# Substitutions in a minibinder against a TetR family protein

The target is a TetR family transcriptional regulator C-terminal domain-containing protein from Paenibacillus: MLAIVDQLISRYEERISRTLTQDMSIPAKMERLFRILTEDNEQIDYVGGCPFLTLYTQTSHSSSEARAKIKAFFDKQLLVVEKLLEEGMEKKELSRDLPVHETAALIVTSIEGALFLTKATNNPMLAQNLIQAFASMLK

The starting design is a 70-residue minibinder: SPEDETIEELEERYDELFEQILESENPEELKEEYKEVARELMEKAAESGEMYPAVKIIFQILRIVNRDNQ

Co-folded model of the target and the binder:
């Protein structure tokens, strides 16, 4: 369990670093950050599911170090999304008044939840329903 | 028609409508078409097991909402 967690964390951190340094738009970088969770992941064969969430549910109580590392991954995921939101504010694509911490939490929990639940329920409509809920904010 | 378009064609139309909304002083009709194209894009992506376009769509919706509230 721990060796698998270490390998995935190292791989994901490399992919995050490459994504953040690419000449890409902020929305493209943000999409890429979630897509890399399942790309070329030979150890965990899911489409649309986050491997760290799955591994967390499979850890025993005696695997506290593995769970702590998975927690640290999710903390970093949140910080990376916050960084991209802040970059959008610097580029004047987003208002400086945007509540960065709350918005990042909304994005991460929504996408991680949709990744998991779409797979767990075999319901392809969940992602569509998610974007429709956000779209209802447009007047 | 959005139903006959590829994911790539839908994404291109989506991006164009998004930019038009940001440039428009009266985007109400553009917003309705934008919502429909976003729905079609996600429906088609979901058929192939792809949900990652939702991340871009959510971000771009938040940009429009944030601009409108200024």
């Amino acid at each position: 369990m721990l060796a698998i967690v270490d390998q995935l964390i190292s791989r994901y951190e490399e992919r995050i670093s490459r994504t953040l340094t690419q000449d890409m738009s902020i929305p493209a970088k943000m999409e890429r950050l979630f897509r890399i969770l399942t790309e070329d992941n030979e150890q965990i064969d899911y489409v649309g599911g986050c491997p760290f969430l799955t591994l967390y549910t499979q850890t025993s109580h005696s695997s506290s170090e593995a769970r702590a590392k998975i927690k640290a991954f999710f903390d970093k995921q949140l910080l990376v999304v916050e960084k991209l939101l802040e970059e959008g504010m610097e580029k004047k694509e987003l208002s400086r008044d945007l509540p960065v911490h709350e918005t990042a939490a909304l994005i991460v929990t929504s996408i991680e939840g949709a990744l998991f639940l779409t797979k767990a329920t075999n319901n392809p409509m969940l992602a569509q329903n998610l974007i429709q809920a956000f779209a209802s904010m447009l007047k | 028609s959005p139903e006959d378009e590829t994911i790539e064609e839908l994404e291109e139309r989506y991006d164009e409508l998004f930019e038009q909304i940001l440039e428009s002083e009266n985007p109400e009709e553009l917003k309705e078409e934008y919502k429909e194209v976003a729905r079609e894009l996600m429906e088609k992506a979901a058929e192939s097991g792809e949900m990652y376009p939702a991340v871009k769509i959510i971000f771009q919706i938040l940009r429009i909402v944030n601009r409108d509230n200024q």

The site is mostly helical. Target residues M30, F34, I111, I131, F134 and L138 offer hydrophobic surface, alongside polar E31, R35, S95 and Q128. The binder meets them mainly with helices 2 and 3.

All structures and binding effects here are computed, and none is measured. Each trial alters the template, meaning the best design so far.

## Trial 1: K35I, Y52D, I57T

Problem: Is predicted binding gained or reduced with K35I, Y52D and I57T?

Solution: Greatly reduced. In the template, binder K35 hydrogen-bonds to the backbone of target L138, Y52 lies against target E31 and F34, and I57 touches target I131. The variant cannot be placed reliably, and no single substitution can be blamed.

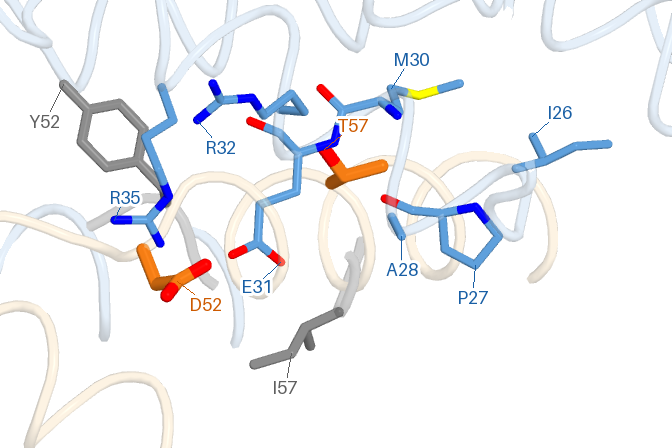
Y52D and I57T overlaid on the earlier pose near target P27, E31 and R35, with old side chains gray, new ones orange and target residues blue. These views use one predicted model apiece and draw its polar contacts as dashes; a bond that most other predictions lack is treated as absent in the text.

## Trial 2: R39A, Y52F, Q60R

Problem: Does the R39A, Y52F, Q60R variant gain or lose affinity?

Solution: It loses a great deal of predicted affinity. Binder R39 originally meets target Q128 and Q132, Y52 hydrogen-bonds to target T38, and Q60 touches target P27. Without a dependable model of the new complex, the cause stays open.

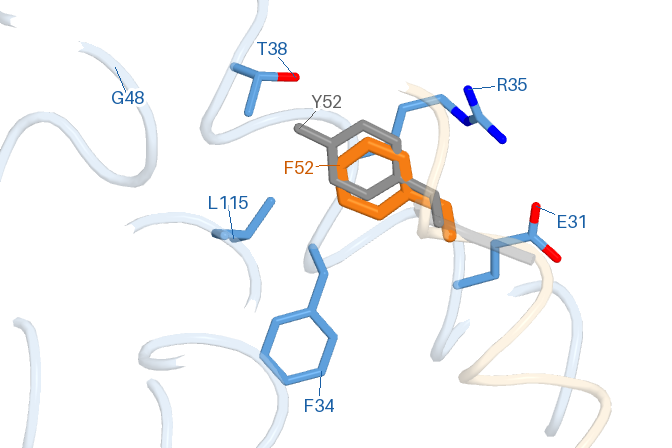
Y52F beside target F34, R35 and T38.

## Trial 3: I61L

Problem: Does I61L hold the target more firmly than the template does?

Solution: No, less firmly, by prediction. On helix 3, either side chain touches target F134, A135 and L138. Isoleucine's branching may fit this patch better.

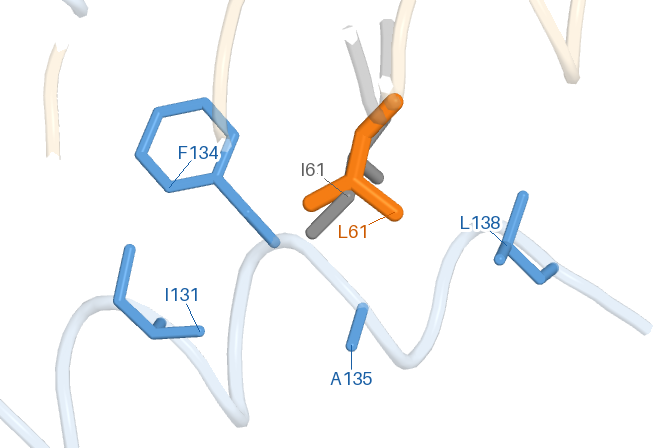
I61L beside target F134, A135 and L138.

## Trial 4: E47Q

Problem: Is binding gained or reduced with E47Q?

Solution: Neither; predicted binding is about unchanged. Neither side chain on helix 2 keeps steady contact with the target, so this charge appears to matter little.

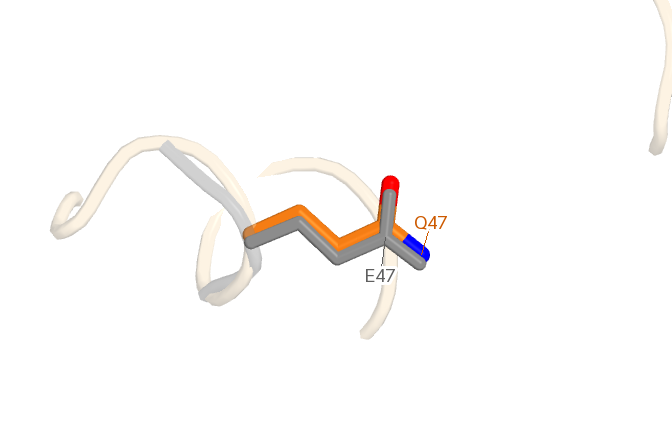
E47Q, with no target residue close enough to draw.

## Trial 5: A46F

Problem: Does the A46F variant gain or lose affinity?

Solution: Neither; computed affinity is similar. Alanine on helix 2 touches target P124, and phenylalanine also reaches T118. Contacts elsewhere come and go, perhaps offsetting the added surface.

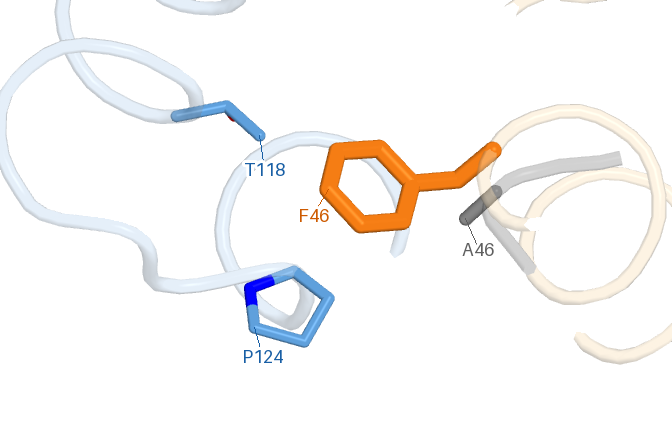
A46F beside target T118 and P124.

## Trial 6: V55R

Problem: Does V55R leave the target bound more firmly?

Solution: No, far less firmly in the prediction. Valine on helix 3 nestles among target M30, E31, F34 and I111, while the variant finds no convincing placement. A long, charged side chain probably suits this largely hydrophobic spot poorly.

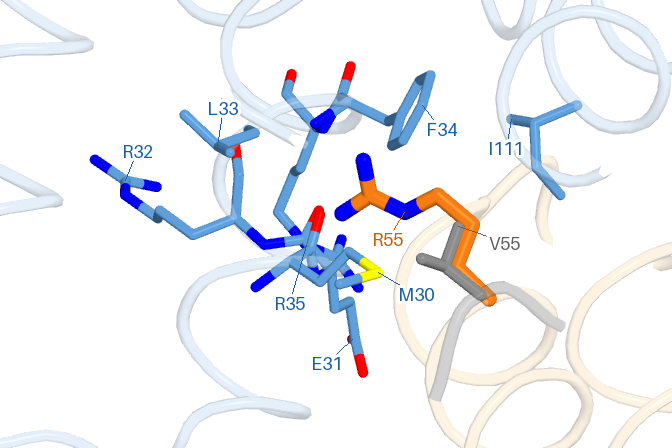
V55R overlaid on the earlier pose near target M30, F34 and I111.

## Trial 7: K31Q, Y52W, V55L

Problem: Is binding gained or reduced with K31Q, Y52W and V55L?

Solution: Predicted binding is sharply reduced. Binder K31 only grazes target L138 and K139, whereas Y52 and V55 both rest on target F34. The new arrangement is uncertain, though enlarging both helix 3 residues may crowd the interface.

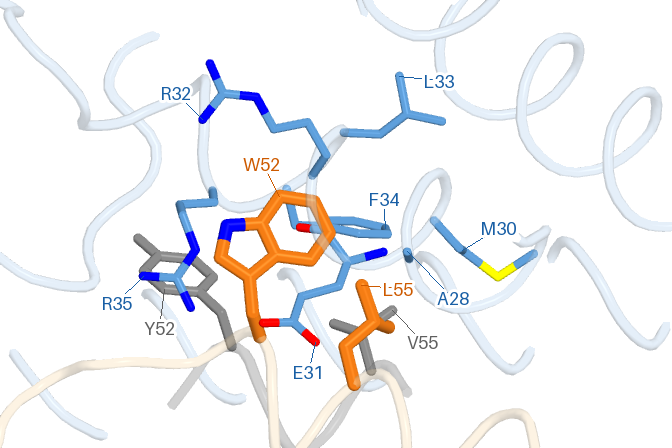
Y52W and V55L overlaid on the earlier pose near target E31, F34 and R35.

## Trial 8: A38K, E43D, I57L

Problem: Does the A38K, E43D, I57L variant gain or lose affinity?

Solution: Its predicted affinity falls steeply. Target I131 originally meets binder I57 and, faintly, A38; binder E43 brushes target Q128. No reliable complex emerges. Lysine beside hydrophobic I131 may be costly, but its effect is not isolated.

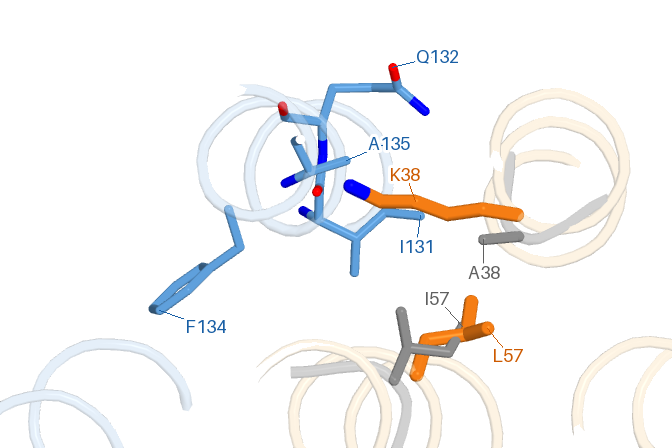
A38K and I57L overlaid on the earlier pose near target I131 and A135.

## Trial 9: Q70F

Problem: Is the target held more firmly with Q70F?

Solution: No, less firmly, as modelled. The binder's terminal glutamine hydrogen-bonds to target S95. A phenylalanine side chain cannot do so, and it finds no lasting contact.

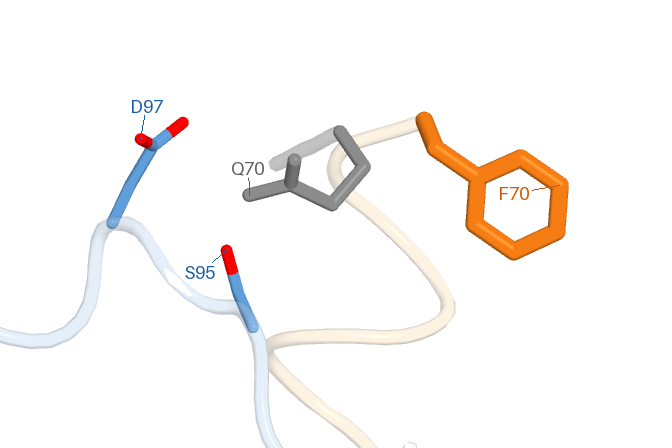
Q70F near target S95 and D97.

## Trial 10: M42F, E43L, P53D

Problem: Is binding gained or reduced with M42F, E43L and P53D?

Solution: Computed binding is greatly reduced. Binder M42 lies against target A127, Q128 and I131, while E43 and P53 skim target Q128 and E31, respectively. The variant has no trustworthy placement; a rigid ring at 42 or an acid near target E31 could contribute.

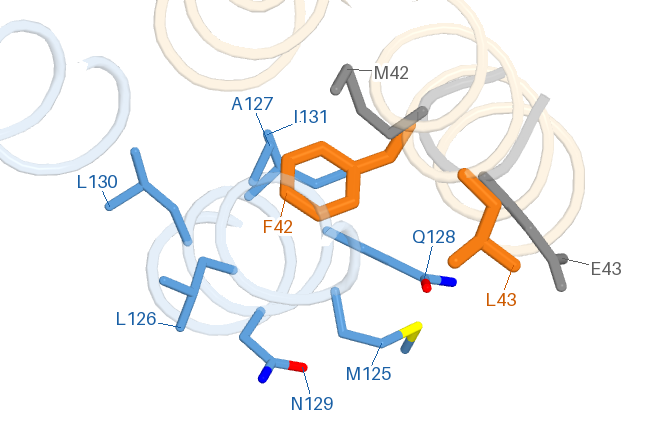
M42F and E43L overlaid on the earlier pose near target A127, Q128 and I131.

## Trial 11: I58A

Problem: Does the I58A variant gain or lose affinity?

Solution: It loses predicted affinity. Isoleucine on helix 3 spans target L130, I131 and F134. Alanine reaches only F134, probably leaving a hydrophobic gap.

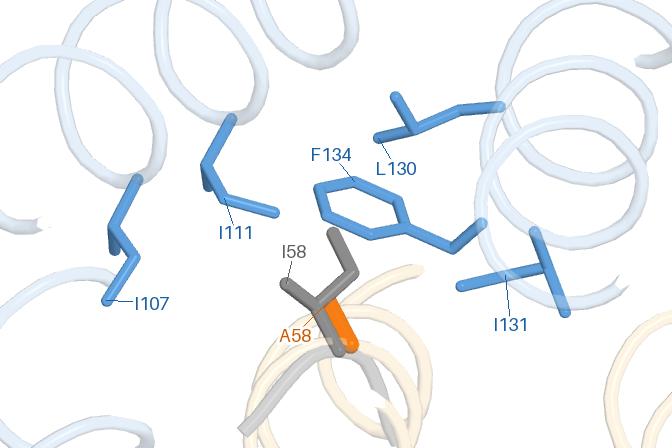
I58A near target L130, I131 and F134.

## Trial 12: Q70R

Problem: Does Q70R hold the target more firmly than the template does?

Solution: No, about as firmly, by prediction. Arginine gives up the hydrogen bond to target S95 and only brushes K92. Losing that bond therefore seems insufficient to explain Q70F, although here a new bond from binder N66 to the backbone of target E93 may compensate.

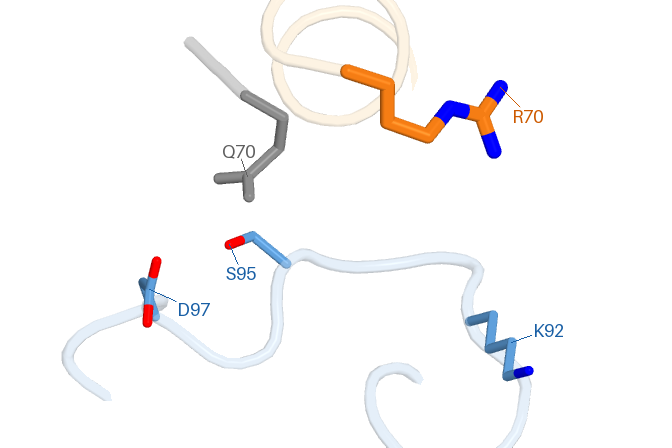
Q70R near target K92 and S95.

## Trial 13: K35Y

Problem: Is binding gained or reduced with K35Y?

Solution: Predicted binding is much reduced. Lysine on helix 2 lies along target A135 and L138 and hydrogen-bonds to the L138 backbone. The variant cannot be positioned with confidence, suggesting that a stiff ring replaces this flexible donor poorly.

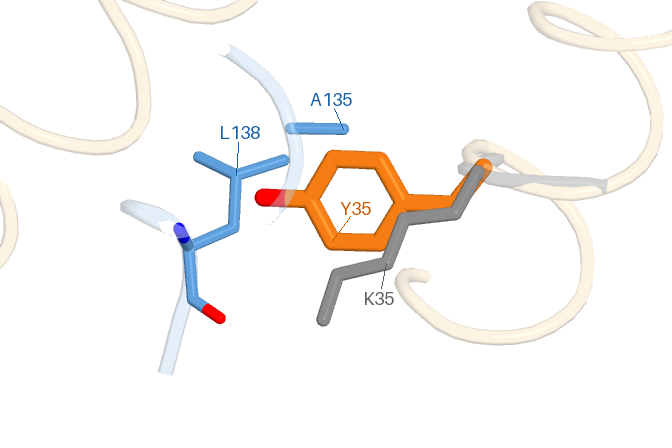
K35Y overlaid on the earlier pose near target A135 and L138.

## Trial 14: Y52F

Problem: Does the Y52F variant gain or lose affinity?

Solution: It gains predicted affinity and becomes the template. The ring on helix 3 still meets target E31, F34, R35 and L115, and now rests against T38 instead of hydrogen-bonding to it. The hydroxyl may not repay the cost of leaving water. Trial 2's loss thus likely involves R39A or Q60R.

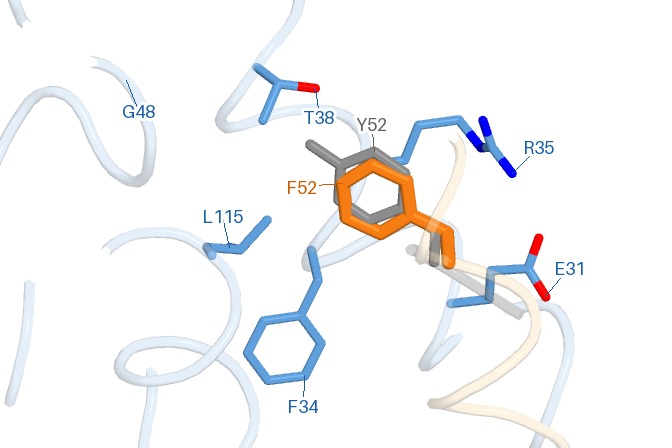
Y52F beside target F34, T38 and L115.

## Trial 15: R39I, F52L, A54L

Problem: Do R39I, F52L and A54L leave the target bound more firmly?

Solution: Yes, more firmly in the prediction, and all three enter the template. Binder position 39 trades target Q128 for Q132, position 52 gives up target T38 and L115, and position 54 adds target L130 to I131. Binder M51 also gains target T118 and A127, while K35 loses its backbone partner. Fuller hydrophobic packing may outweigh the losses, but no substitution can be credited alone.

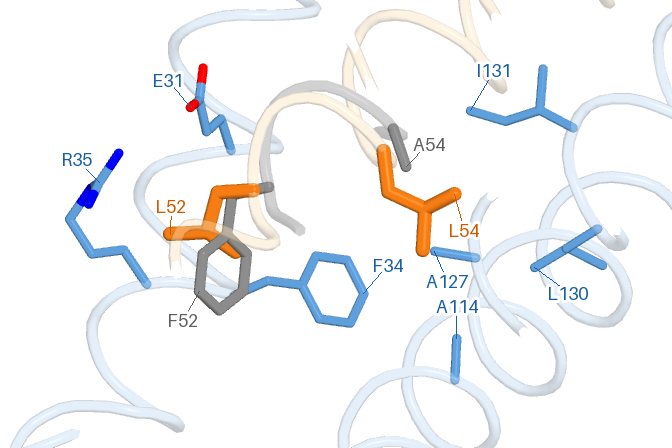
F52L and A54L near target F34, L130 and I131.

## Trial 16: I61L

Problem: Is binding gained or reduced with I61L on this template?

Solution: Predicted binding is reduced, as in trial 3. Both side chains touch target F134, A135 and L138, so the contacts do not explain the loss.

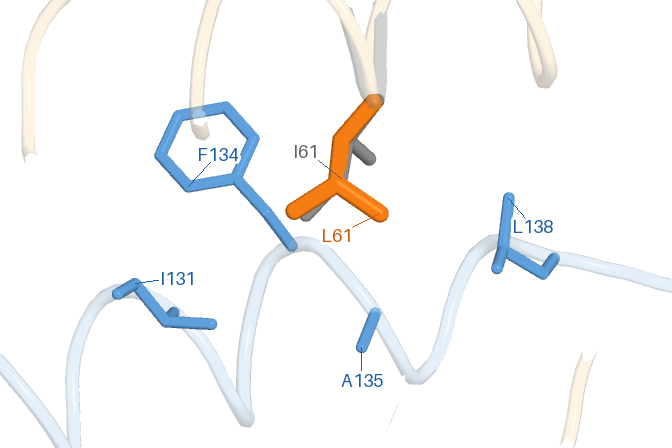
I61L beside target F134, A135 and L138.

## Trial 17: E43L, L52W, L62M

Problem: Does the E43L, L52W, L62M variant gain or lose affinity?

Solution: It loses heavily in computed affinity. Binder L43 adds target P124 to Q128, W52 keeps target R35 but loses E31 and F34, and M62 keeps target I107 but exchanges F134 for L94 and T103. Leaving those target phenylalanines may hurt, though the effects cannot be separated.

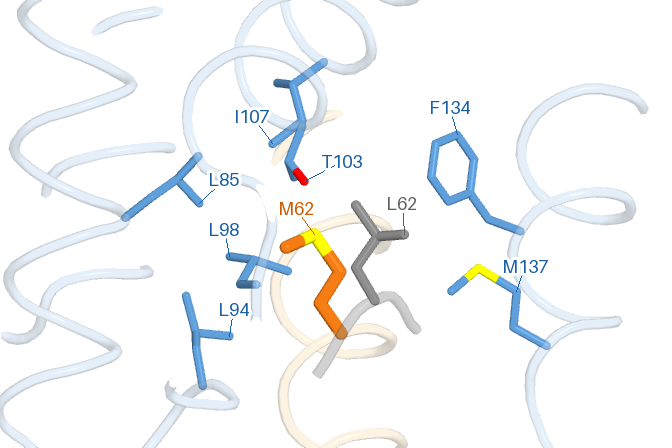
L62M among target L94, T103, I107 and F134.

## Trial 18: E43Y

Problem: Is the target held more firmly with E43Y?

Solution: Yes, more firmly, as modelled, and the substitution is kept. Glutamate on helix 2 touches only target Q128, while tyrosine also covers P124 and M125, whose nonpolar surfaces plausibly suit a ring. Backbone hydrogen bonds also return, linking binder 35 to target L138 and binder 39 to target Q128.

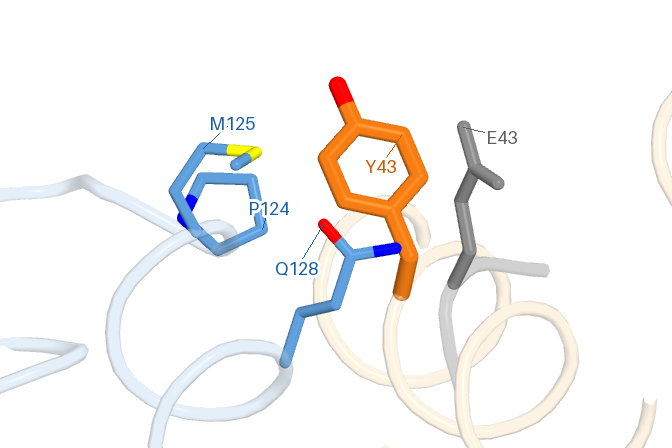
E43Y beside target P124, M125 and Q128.

## What this target wants from a binder

The best design carries R39I, E43Y, Y52L and A54L, and is predicted to bind far better than the start: SPEDETIEELEERYDELFEQILESENPEELKEEYKEVAIELMYKAAESGEMLPLVKIIFQILRIVNRDNQ

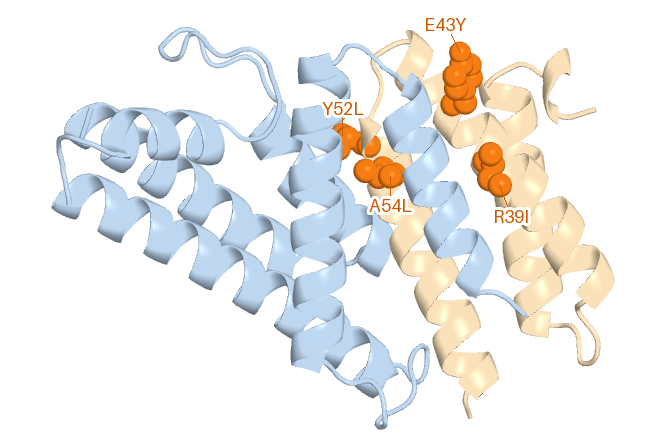
The final complex, with the target pale blue, the binder pale orange and side chains that differ from the start as orange spheres.

The predictions favor a hydrophobic face on binder helix 3. V55 fits against target M30, F34 and I111, L54 covers target L130 and I131, and I58, I61 and L62 gather around target F134. Binder M51 and F59 extend this face, although neither is varied. At binder position 52, phenylalanine outperforms tyrosine, and leucine serves in combination with R39I and A54L.

On helix 2, they favor lysine at 35, reaching the backbone of target L138, and tyrosine at 43, covering target P124 and M125.

They disfavor arginine at binder position 55, alanine at 58, leucine at 61, tyrosine at 35 and phenylalanine at 70. Tryptophan at 52 is suspect, though it appears only alongside other substitutions. Extra hydrophobic bulk is no guarantee, as A46F shows: it seems to pay only where its shape fits the target.